# Fitting a nanobody to phenol hydroxylase

This site on phenol hydroxylase from Acinetobacter poses a mixed chemical problem. Its strands present aromatic and aliphatic side chains, while backbone groups and a lysine nearby need polar partners. A binder has to cover the first kind without stranding the second away from water. All structures and binding outcomes here are computed, and none has been measured.

Target sequence: MPVVSYQSNYVGQVRDSQDQFNGHQLLFIEWLGHFSIASPIAVLVKPEMTFQNLIDQVLAASSFVNVDDWKNIDWSKVKWTHFKKSMIVELNSSLAQAGISHKSMLTFETPALTGI

Starting nanobody: QVQLAESGGGLVQPGGSLRLSCSASGGLSGFQVVGWYRQAPGKQRELVASIFRNLGGDTNYADSVKGRFTISRDNVEKRVYLEMNNLKPEDTAVYYCNAMNPLREYWGQGTQVTVSS

In silico complex, binder last:
Amino acid sequence: MPVVSYQSNYVGQVRDSQDQFNGHQLLFIEWLGHFSIASPIAVLVKPEMTFQNLIDQVLAASSFVNVDDWKNIDWSKVKWTHFKKSMIVELNSSLAQAGISHKSMLTFETPALTGI
Amino acid sequence: QVQLAESGGGLVQPGGSLRLSCSASGGLSGFQVVGWYRQAPGKQRELVASIFRNLGGDTNYADSVKGRFTISRDNVEKRVYLEMNNLKPEDTAVYYCNAMNPLREYWGQGTQVTVSS
Repeated sequence: MPVVSYQSNYVGQVRDSQDQFNGHQLLFIEWLGHFSIASPIAVLVKPEMTFQNLIDQVLAASSFVNVDDWKNIDWSKVKWTHFKKSMIVELNSSLAQAGISHKSMLTFETPALTGI
Repeated sequence: QVQLAESGGGLVQPGGSLRLSCSASGGLSGFQVVGWYRQAPGKQRELVASIFRNLGGDTNYADSVKGRFTISRDNVEKRVYLEMNNLKPEDTAVYYCNAMNPLREYWGQGTQVTVSS
């Protein structure tokens, strides 16, 4: 958590919640080890979205699909990390149930794929 | 440390236009989201518009400014702009640039926009 250097040029009250985004939350998503794409990406998602919905509706509409490895992903074997902590993902569980919140960093890793 | 700088604020009559500009020391290419917030006297700071550094360059706007304000970035990722058209007295506020990556969030010092006859 890089909190020490606030670089605050203003000290007033900051409203930085999901209601600023009409019930959506900001989510950063990285596909680890795939350097040929711009990653992490930033998306707006609803907290009730499932991981399966995230894959099928958000990631499948992203630049990640332009990587050859995309078509070979076995999502049952993908390793997920929330910030720097590994997590067990149930694909039918919502982002909120997994503890994903506004401004979260979500990383997924496909260990059997070469990053092409 | 990143420093954000806003410019383009001022006094304008209702129905007028202004263009705000935001730059960062070292450029904006390291940030996945750049946006504009505003704070009117006695109110909380609120999101006005965001632009996402992703495929397609997605944007997001507060309902109160849709159709009147446009957020954009230059093609060399040095600046982000807010074009404000058909300005109303309720748009009067200090406007702040905000830039985020997954680890850090930076704010500018703000630029005053006053819409008054």

Numbering is sequential along each chain and follows no antibody scheme. The binder uses its framework and its three variable loops, CDR1 to CDR3. Replacements are always in the binder, and each design is built on and compared with the parent sequence, meaning the best so far.

## CDR3 and its supporting residues

We begin with Met100→Trp in CDR3, where methionine lies against the target's Leu26 and Lys103. This design is predicted to bind far less well than the parent sequence and is set aside. Its geometry is uncertain, but the position may suit a slim, flexible, nonpolar chain better than a rigid ring.

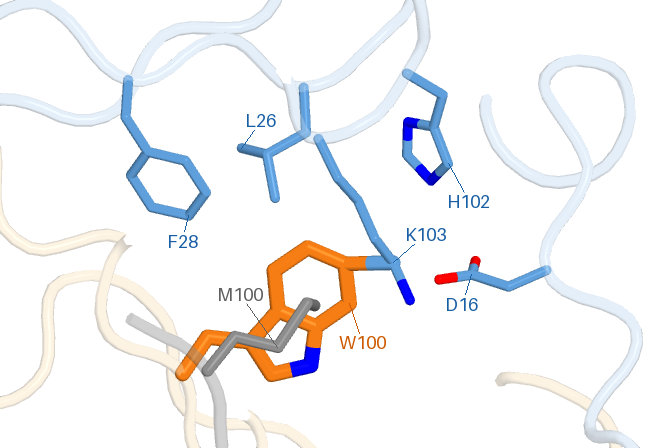
Met100→Trp, with the old side chain gray, the new one orange and target residues, including Leu26, Phe28 and Lys103, blue. Each close-up shows one of several predicted models, with close polar atoms joined by dashes; a bond that most other predictions lack is treated as absent in the text.

Pro102→Leu changes a residue touching the target's Phe28, Pro40 and Met105, while Leu103→Glu changes one with no steady partner. Modelled binding is weaker, so neither is kept. No reliable structure emerges, and either a loosened loop or the added charge could be responsible.

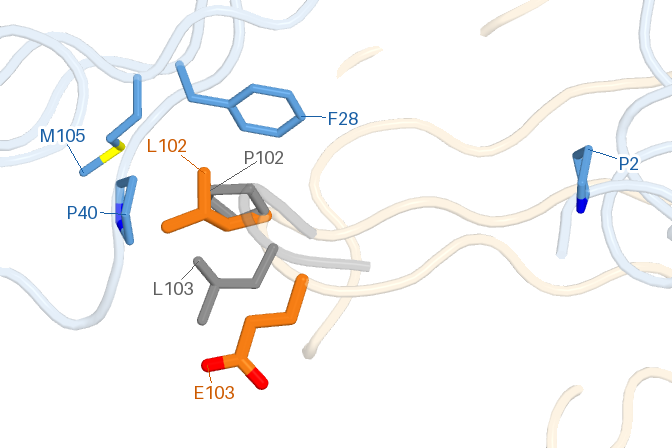
Pro102→Leu and Leu103→Glu beside target Phe28, Pro40 and Met105.

Ser50→Glu alters a CDR2 residue that grazes the target's Phe21, and Arg104→Thr alters one without a lasting contact. Predicted affinity is lost, and the pair is dropped. The placement is doubtful, though a carboxylate beside a nonpolar ring could lose water without compensation.

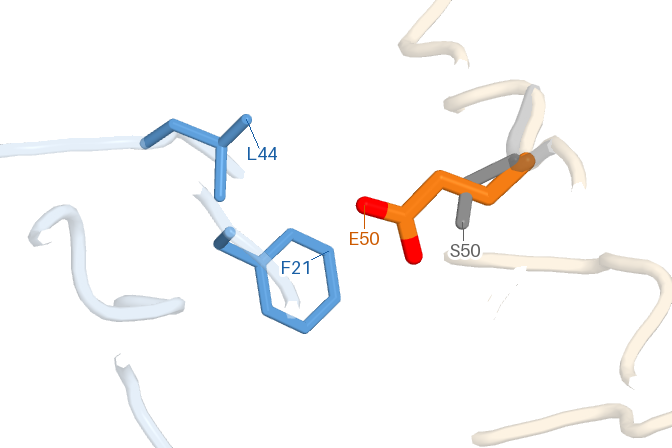
Ser50→Glu, laid onto the parent's pose, near target Phe21 and Leu44.

Met100→Tyr and Pro102→Arg together change the residues covering the target's Leu26, Lys103, Phe28, Pro40 and Met105. The complex is expected to be far less stable, and the parent sequence stays. Without a dependable structure, we can only suspect ring bulk at 100, charge at 102, or both.

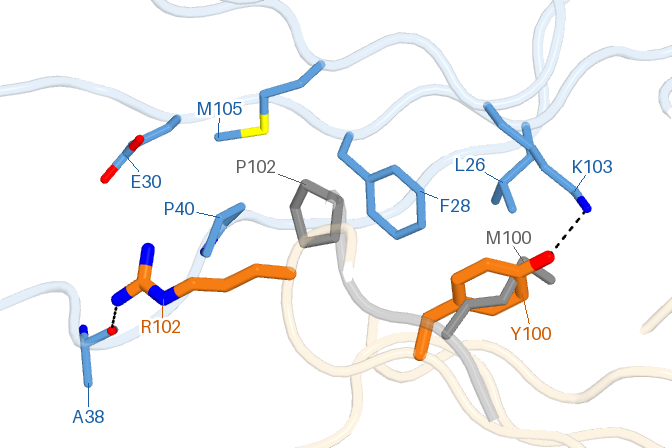
Met100→Tyr and Pro102→Arg with target Leu26, Phe28, Pro40, Lys103 and Met105.

Pro102→Val replaces the ring beside the target's Phe28, and Arg104→Asp reverses a charge that has no regular partner. This design falls far short of the parent sequence in predicted binding and is discarded. Its contacts are unresolved. Valine branches close to the backbone and may distort the loop, but the charge reversal could also matter.

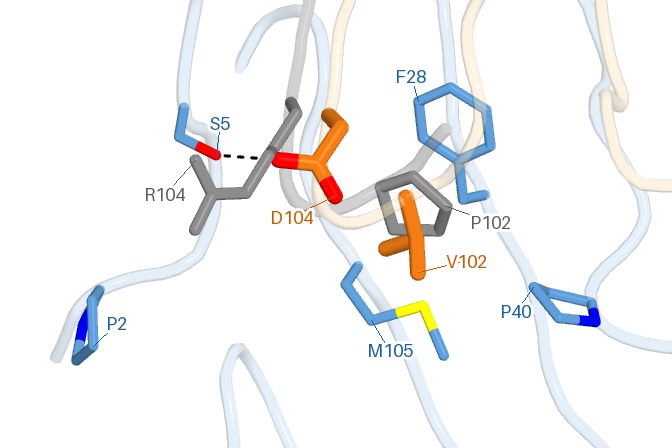
Pro102→Val and Arg104→Asp near target Phe28, Pro40 and Met105.

Asn101→Ser changes a residue that only brushes the target's Phe28, while Pro102→Trp changes its closely packed neighbour. Computed binding is about as strong as before, so the parent sequence remains. Ser101 stays marginal. Trp102 retains target Phe28 and Met105 and trades Pro40 for Phe83, perhaps an even exchange.

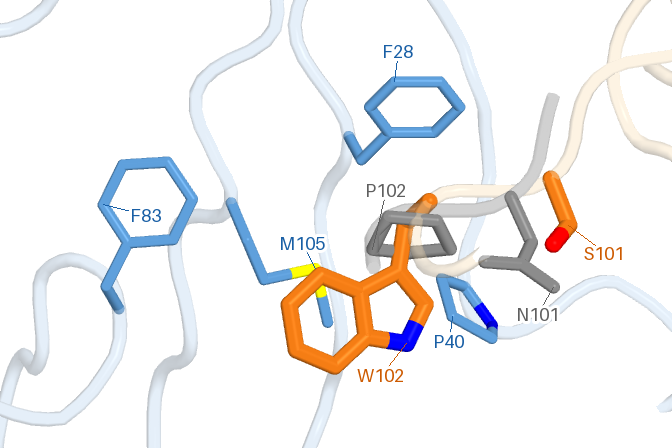
Pro102→Trp and Asn101→Ser with target Phe28, Pro40, Phe83 and Met105.

Tyr106→Val removes a ring with no consistent target contact. Predicted affinity is neither clearly gained nor lost, and tyrosine is retained. The binder shifts, but valine finds no steady partner either, suggesting that this side chain contributes little.

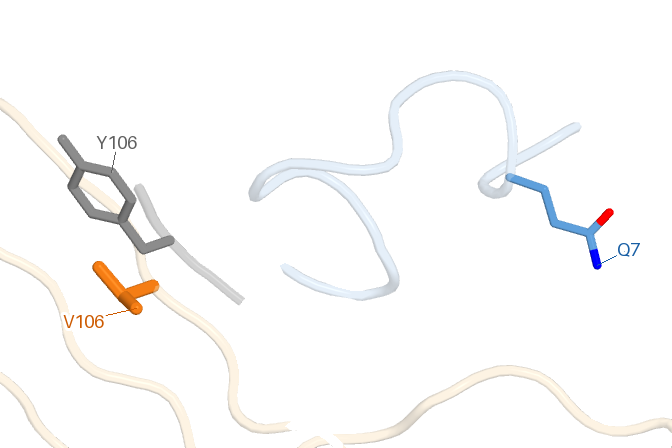
Tyr106→Val with target Gln7.

Arg104→Tyr, outside the steady contacts, comes with Glu105→Ala. The binder's glutamate forms a salt bridge with target Lys103, though it also lies near the like charge of target Asp16. The complex is predicted to be less stable, and both replacements are dropped. Losing the bridge is a plausible cause, but the structure is uncertain and the two effects cannot be separated.

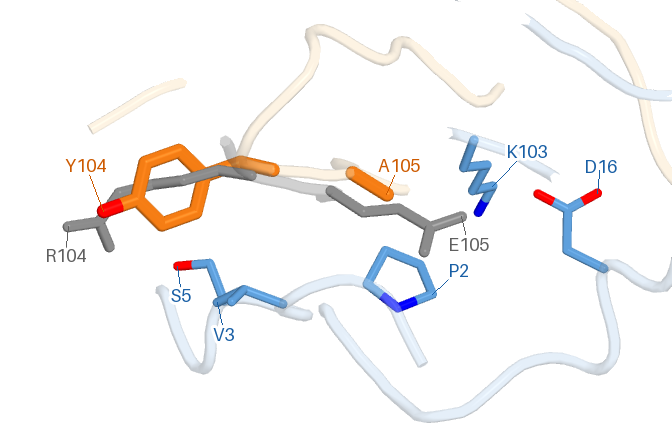
Glu105→Ala and Arg104→Tyr near target Asp16 and Lys103.

## The loops around target Phe28, Pro40 and Ala42

Asn54→Leu removes a CDR2 amide that hydrogen-bonds to the backbone of target Ala42, and Asn101→His alters the glancing contact with target Phe28. The design underperforms the parent sequence in modelled binding and is not kept. Its arrangement is unclear, but leucine's side chain cannot make that hydrogen bond, which may contribute.

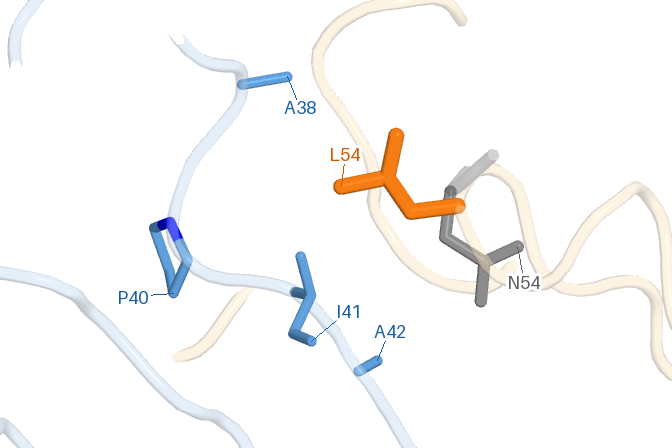
Asn54→Leu beside target Pro40, Ile41 and Ala42.

Asn101→Tyr alone enlarges the residue at the edge of target Phe28. Predicted binding is about as strong as in the parent sequence, which stands. Tyrosine still only skims the ring. Elsewhere, binder Gln32 gains a hydrogen bond to the backbone of target Pro40, and binder Leu103 meets target Phe83. The contacts do not explain why no benefit follows.

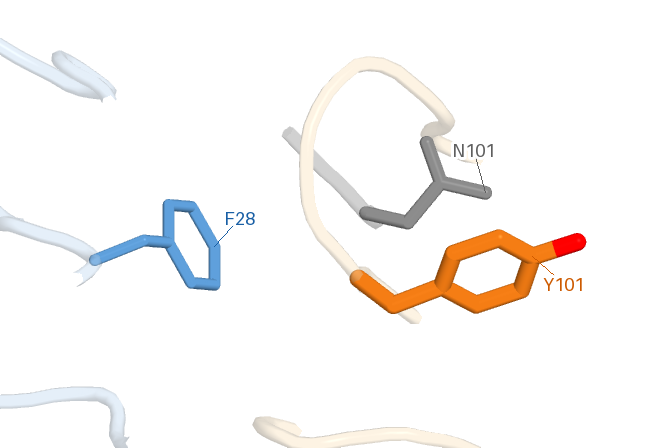
Asn101→Tyr beside target Phe28.

Gln32→Ile in CDR1 and Pro102→Phe change two residues that both rest on the target's Phe28 and Pro40. Much of the computed affinity is lost, and the design is rejected with its geometry unsettled. Since the larger tryptophan is tolerated at 102, bulk alone is an unlikely explanation. Side-chain shape or the loss of Gln32 may matter.

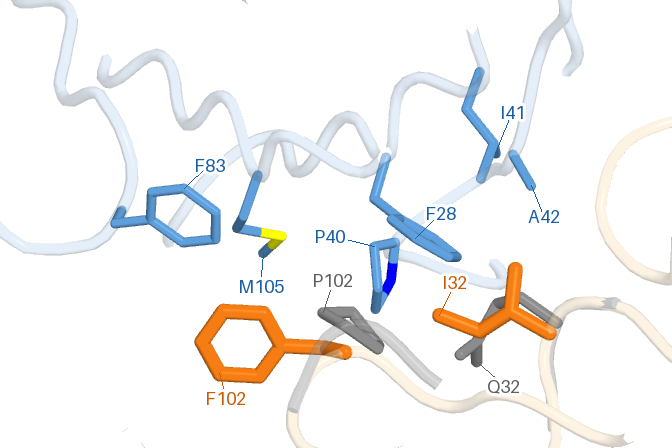
Pro102→Phe and Gln32→Ile, laid onto the parent's pose, with target Phe28, Pro40, Phe83 and Met105.

Asn101→Val and Pro102→Ile replace a light and a close contact with target Phe28. The complex is expected to be much less stable, so neither carries forward. No trustworthy placement results, but consecutive residues branched at the beta carbon may resist the turn this loop needs.

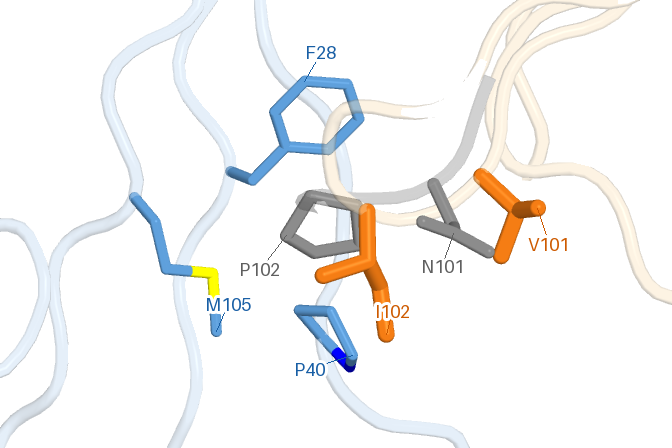
Pro102→Ile and Asn101→Val near target Phe28, Pro40 and Met105.

## The base of CDR2 and target Phe21

Ser50→Met lengthens the small polar residue that scarcely reaches target Phe21. This design is predicted to outperform the parent sequence in binding and becomes the new parent. Met50 settles against that ring as the binder shifts, although binder Leu47 loses its packing against target Gln20. A flexible, nonpolar chain probably fills space that serine leaves open, without the charge that glutamate brings.

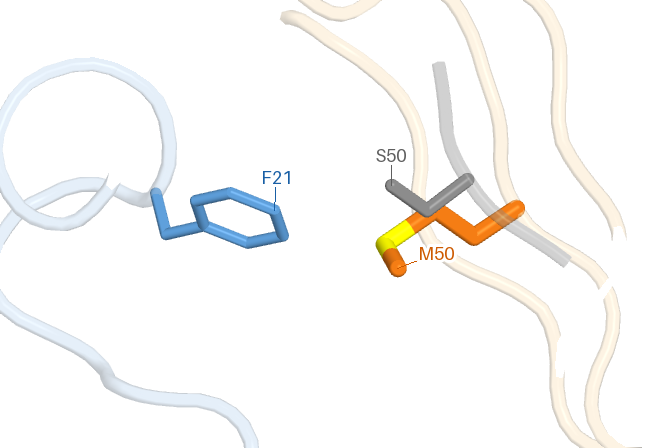
Ser50→Met beside target Phe21.

## The surface around target Lys103

With Met50 in place, Pro102→Ile changes the contact with target Phe28, Pro40 and Met105, and Glu105→Gln neutralizes the partner of target Lys103. Modelled binding is far weaker, and both are discarded. The new contacts cannot be assigned, but an altered loop and a missing salt bridge could each contribute.

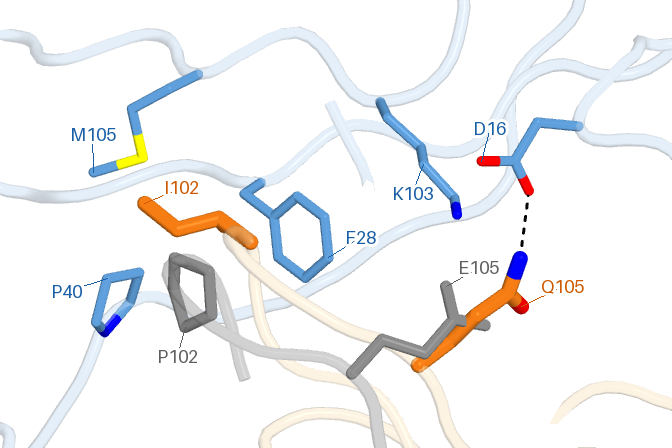
Pro102→Ile and Glu105→Gln with target Phe28, Pro40, Lys103 and Met105.

Val33→Thr and Met100→Glu add polarity to two residues touching target Leu26, the methionine also touching target Lys103. Predicted affinity falls sharply, so the parent sequence stays. The structure is unreliable, but burying polar groups against leucine may cost more than any attraction to the lysine repays.

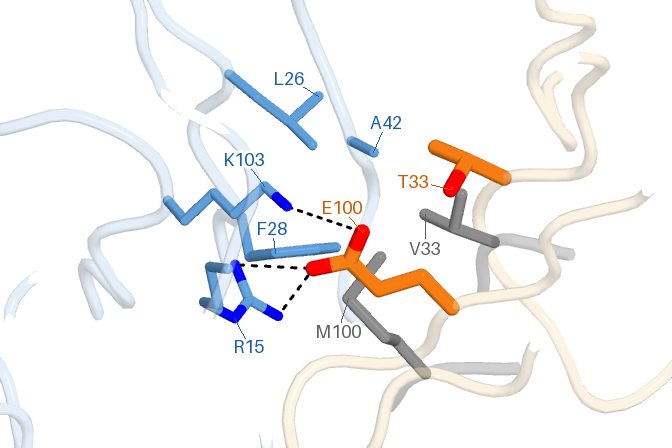
Met100→Glu and Val33→Thr near target Leu26, Phe28 and Lys103.

Glu105→Arg alone reverses the binder's half of the salt bridge with target Lys103. The complex is computed to be less stable, and glutamate is retained. Arg105 now puts positive charge near that lysine. The binder shifts, its Met100 loses contact with the lysine, and its Leu47 loses a backbone hydrogen bond to target Gln20. Exchanging attraction for repulsion is the likely cause.

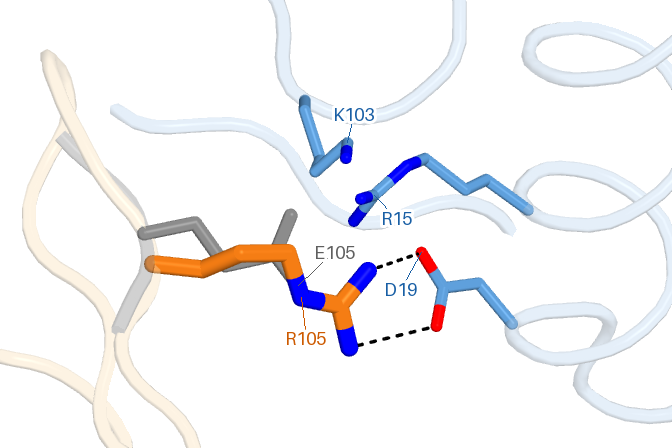
Glu105→Arg with target Arg15, Asp19 and Lys103.

## CDR2 along the target strand

Phe52→Leu shrinks a residue covering the target's Leu26, Ala42, Val43 and Leu44, and Leu55→Gly removes a side chain resting on target Ser63. The design surpasses the parent sequence in predicted binding, so both replacements join Met50 in a new parent.

Leu52 keeps those contacts except target Leu26, and Gly55 hardly meets target Ser63. As the binder shifts, however, its Arg53 and Asn54 form backbone-to-backbone hydrogen bonds with target Ala42 and Ser63 respectively, and its Gln32 reaches target Ile41. Less bulk and more flexibility may let the backbones approach, though neither replacement can be credited alone.

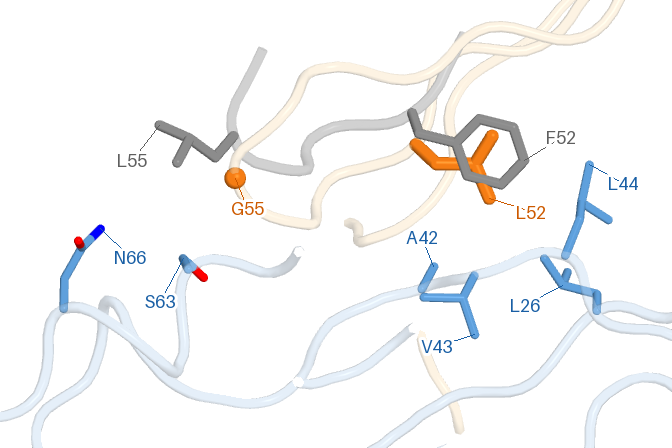
Phe52→Leu and Leu55→Gly with target Leu26, Ala42, Val43, Leu44 and Ser63.

Asn54→Val replaces a residue that now touches target Ile41 and hydrogen-bonds to the backbones of target Ala42 and Ser63. Gly55→Asn adds a side chain at the faint contact with that serine. Predicted binding is weaker, and the pair is dropped. In the shifted complex, Val54 contacts target Ile41 and Val43 but makes neither hydrogen bond, and binder Gln32 leaves target Ile41. Asn55 bonds to the backbone of target Ala61, apparently too little compensation.

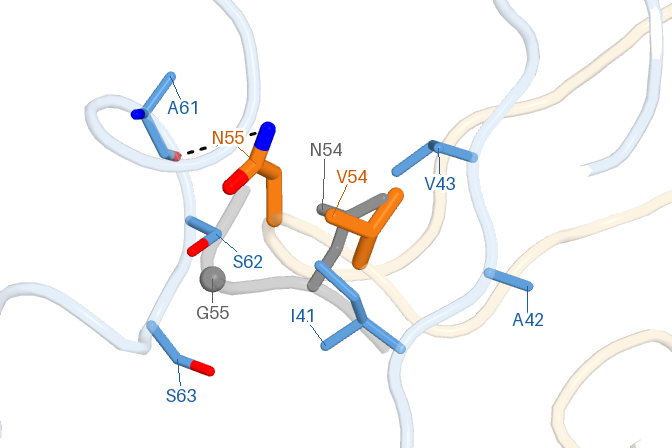
Asn54→Val and Gly55→Asn near target Ile41, Ala42, Val43, Ala61 and Ser63.

## CDR3 against target Phe28 and Met105

Pro102→Trp now comes alone, replacing a proline that touches the target's Phe28 and Met105. Modelled affinity is essentially unchanged, so proline stays. Tryptophan keeps both partners and adds target Phe83, a gain perhaps offset by the loss of proline's rigidity.

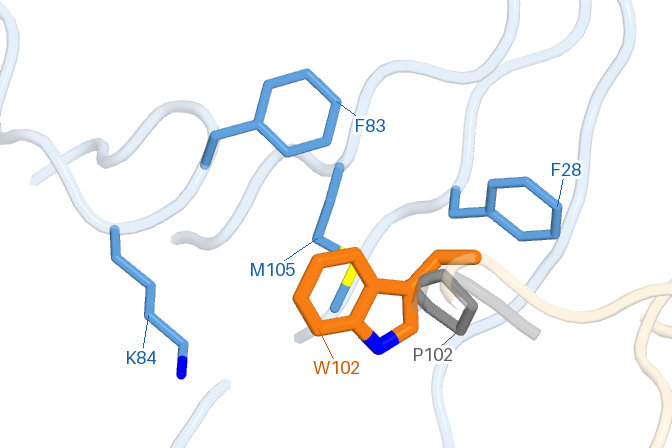
Pro102→Trp with target Phe28, Phe83 and Met105.

## What this target wants from a binder

The best design of the series carries Ser50→Met, Phe52→Leu and Leu55→Gly. It is predicted to bind far better than the starting nanobody, and its interface is modelled with moderate confidence.

Final sequence: QVQLAESGGGLVQPGGSLRLSCSASGGLSGFQVVGWYRQAPGKQRELVAMILRNGGGDTNYADSVKGRFTISRDNVEKRVYLEMNNLKPEDTAVYYCNAMNPLREYWGQGTQVTVSS

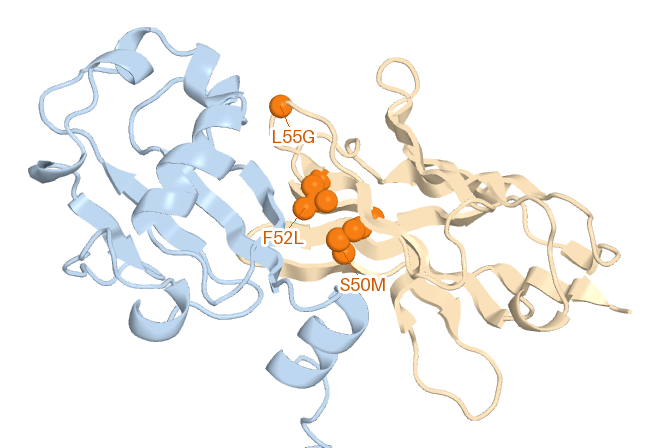
The whole final complex, with the target pale blue, the binder pale orange and the side chains that differ from the start as orange spheres.

The predictions favor nonpolar side chains of moderate size over the target's hydrophobic surface. Binder Leu47 and Met50 cover target Phe21, binder Leu52 lies along target Ala42 to Leu44, and binder Val33 and Met100 cover target Leu26 and Phe28. Binder Gln32 adds packing against target Phe28, Pro40 and Ile41, and binder Asn60 against target Leu44. At binder position 102, proline and tryptophan serve about equally.

They also favor specific polar partners: a negative side chain at binder position 105 for target Lys103, and a CDR2 that hydrogen-bonds to the target backbone, as it does with Asn54 accompanied by Leu52 and Gly55. Binder positions 101 and 106 accept some change without clear benefit.

The clearest things to avoid in the binder are tryptophan at 100 and positive charge at 105. Paired replacements also argue, less directly, against charge at 50 or 100, beta branching at 102 and an aliphatic residue at 54. Extra contacts alone do not ensure stronger predicted binding, so judge each side chain by its fit and by the hydrogen bonds it allows its neighbours to make.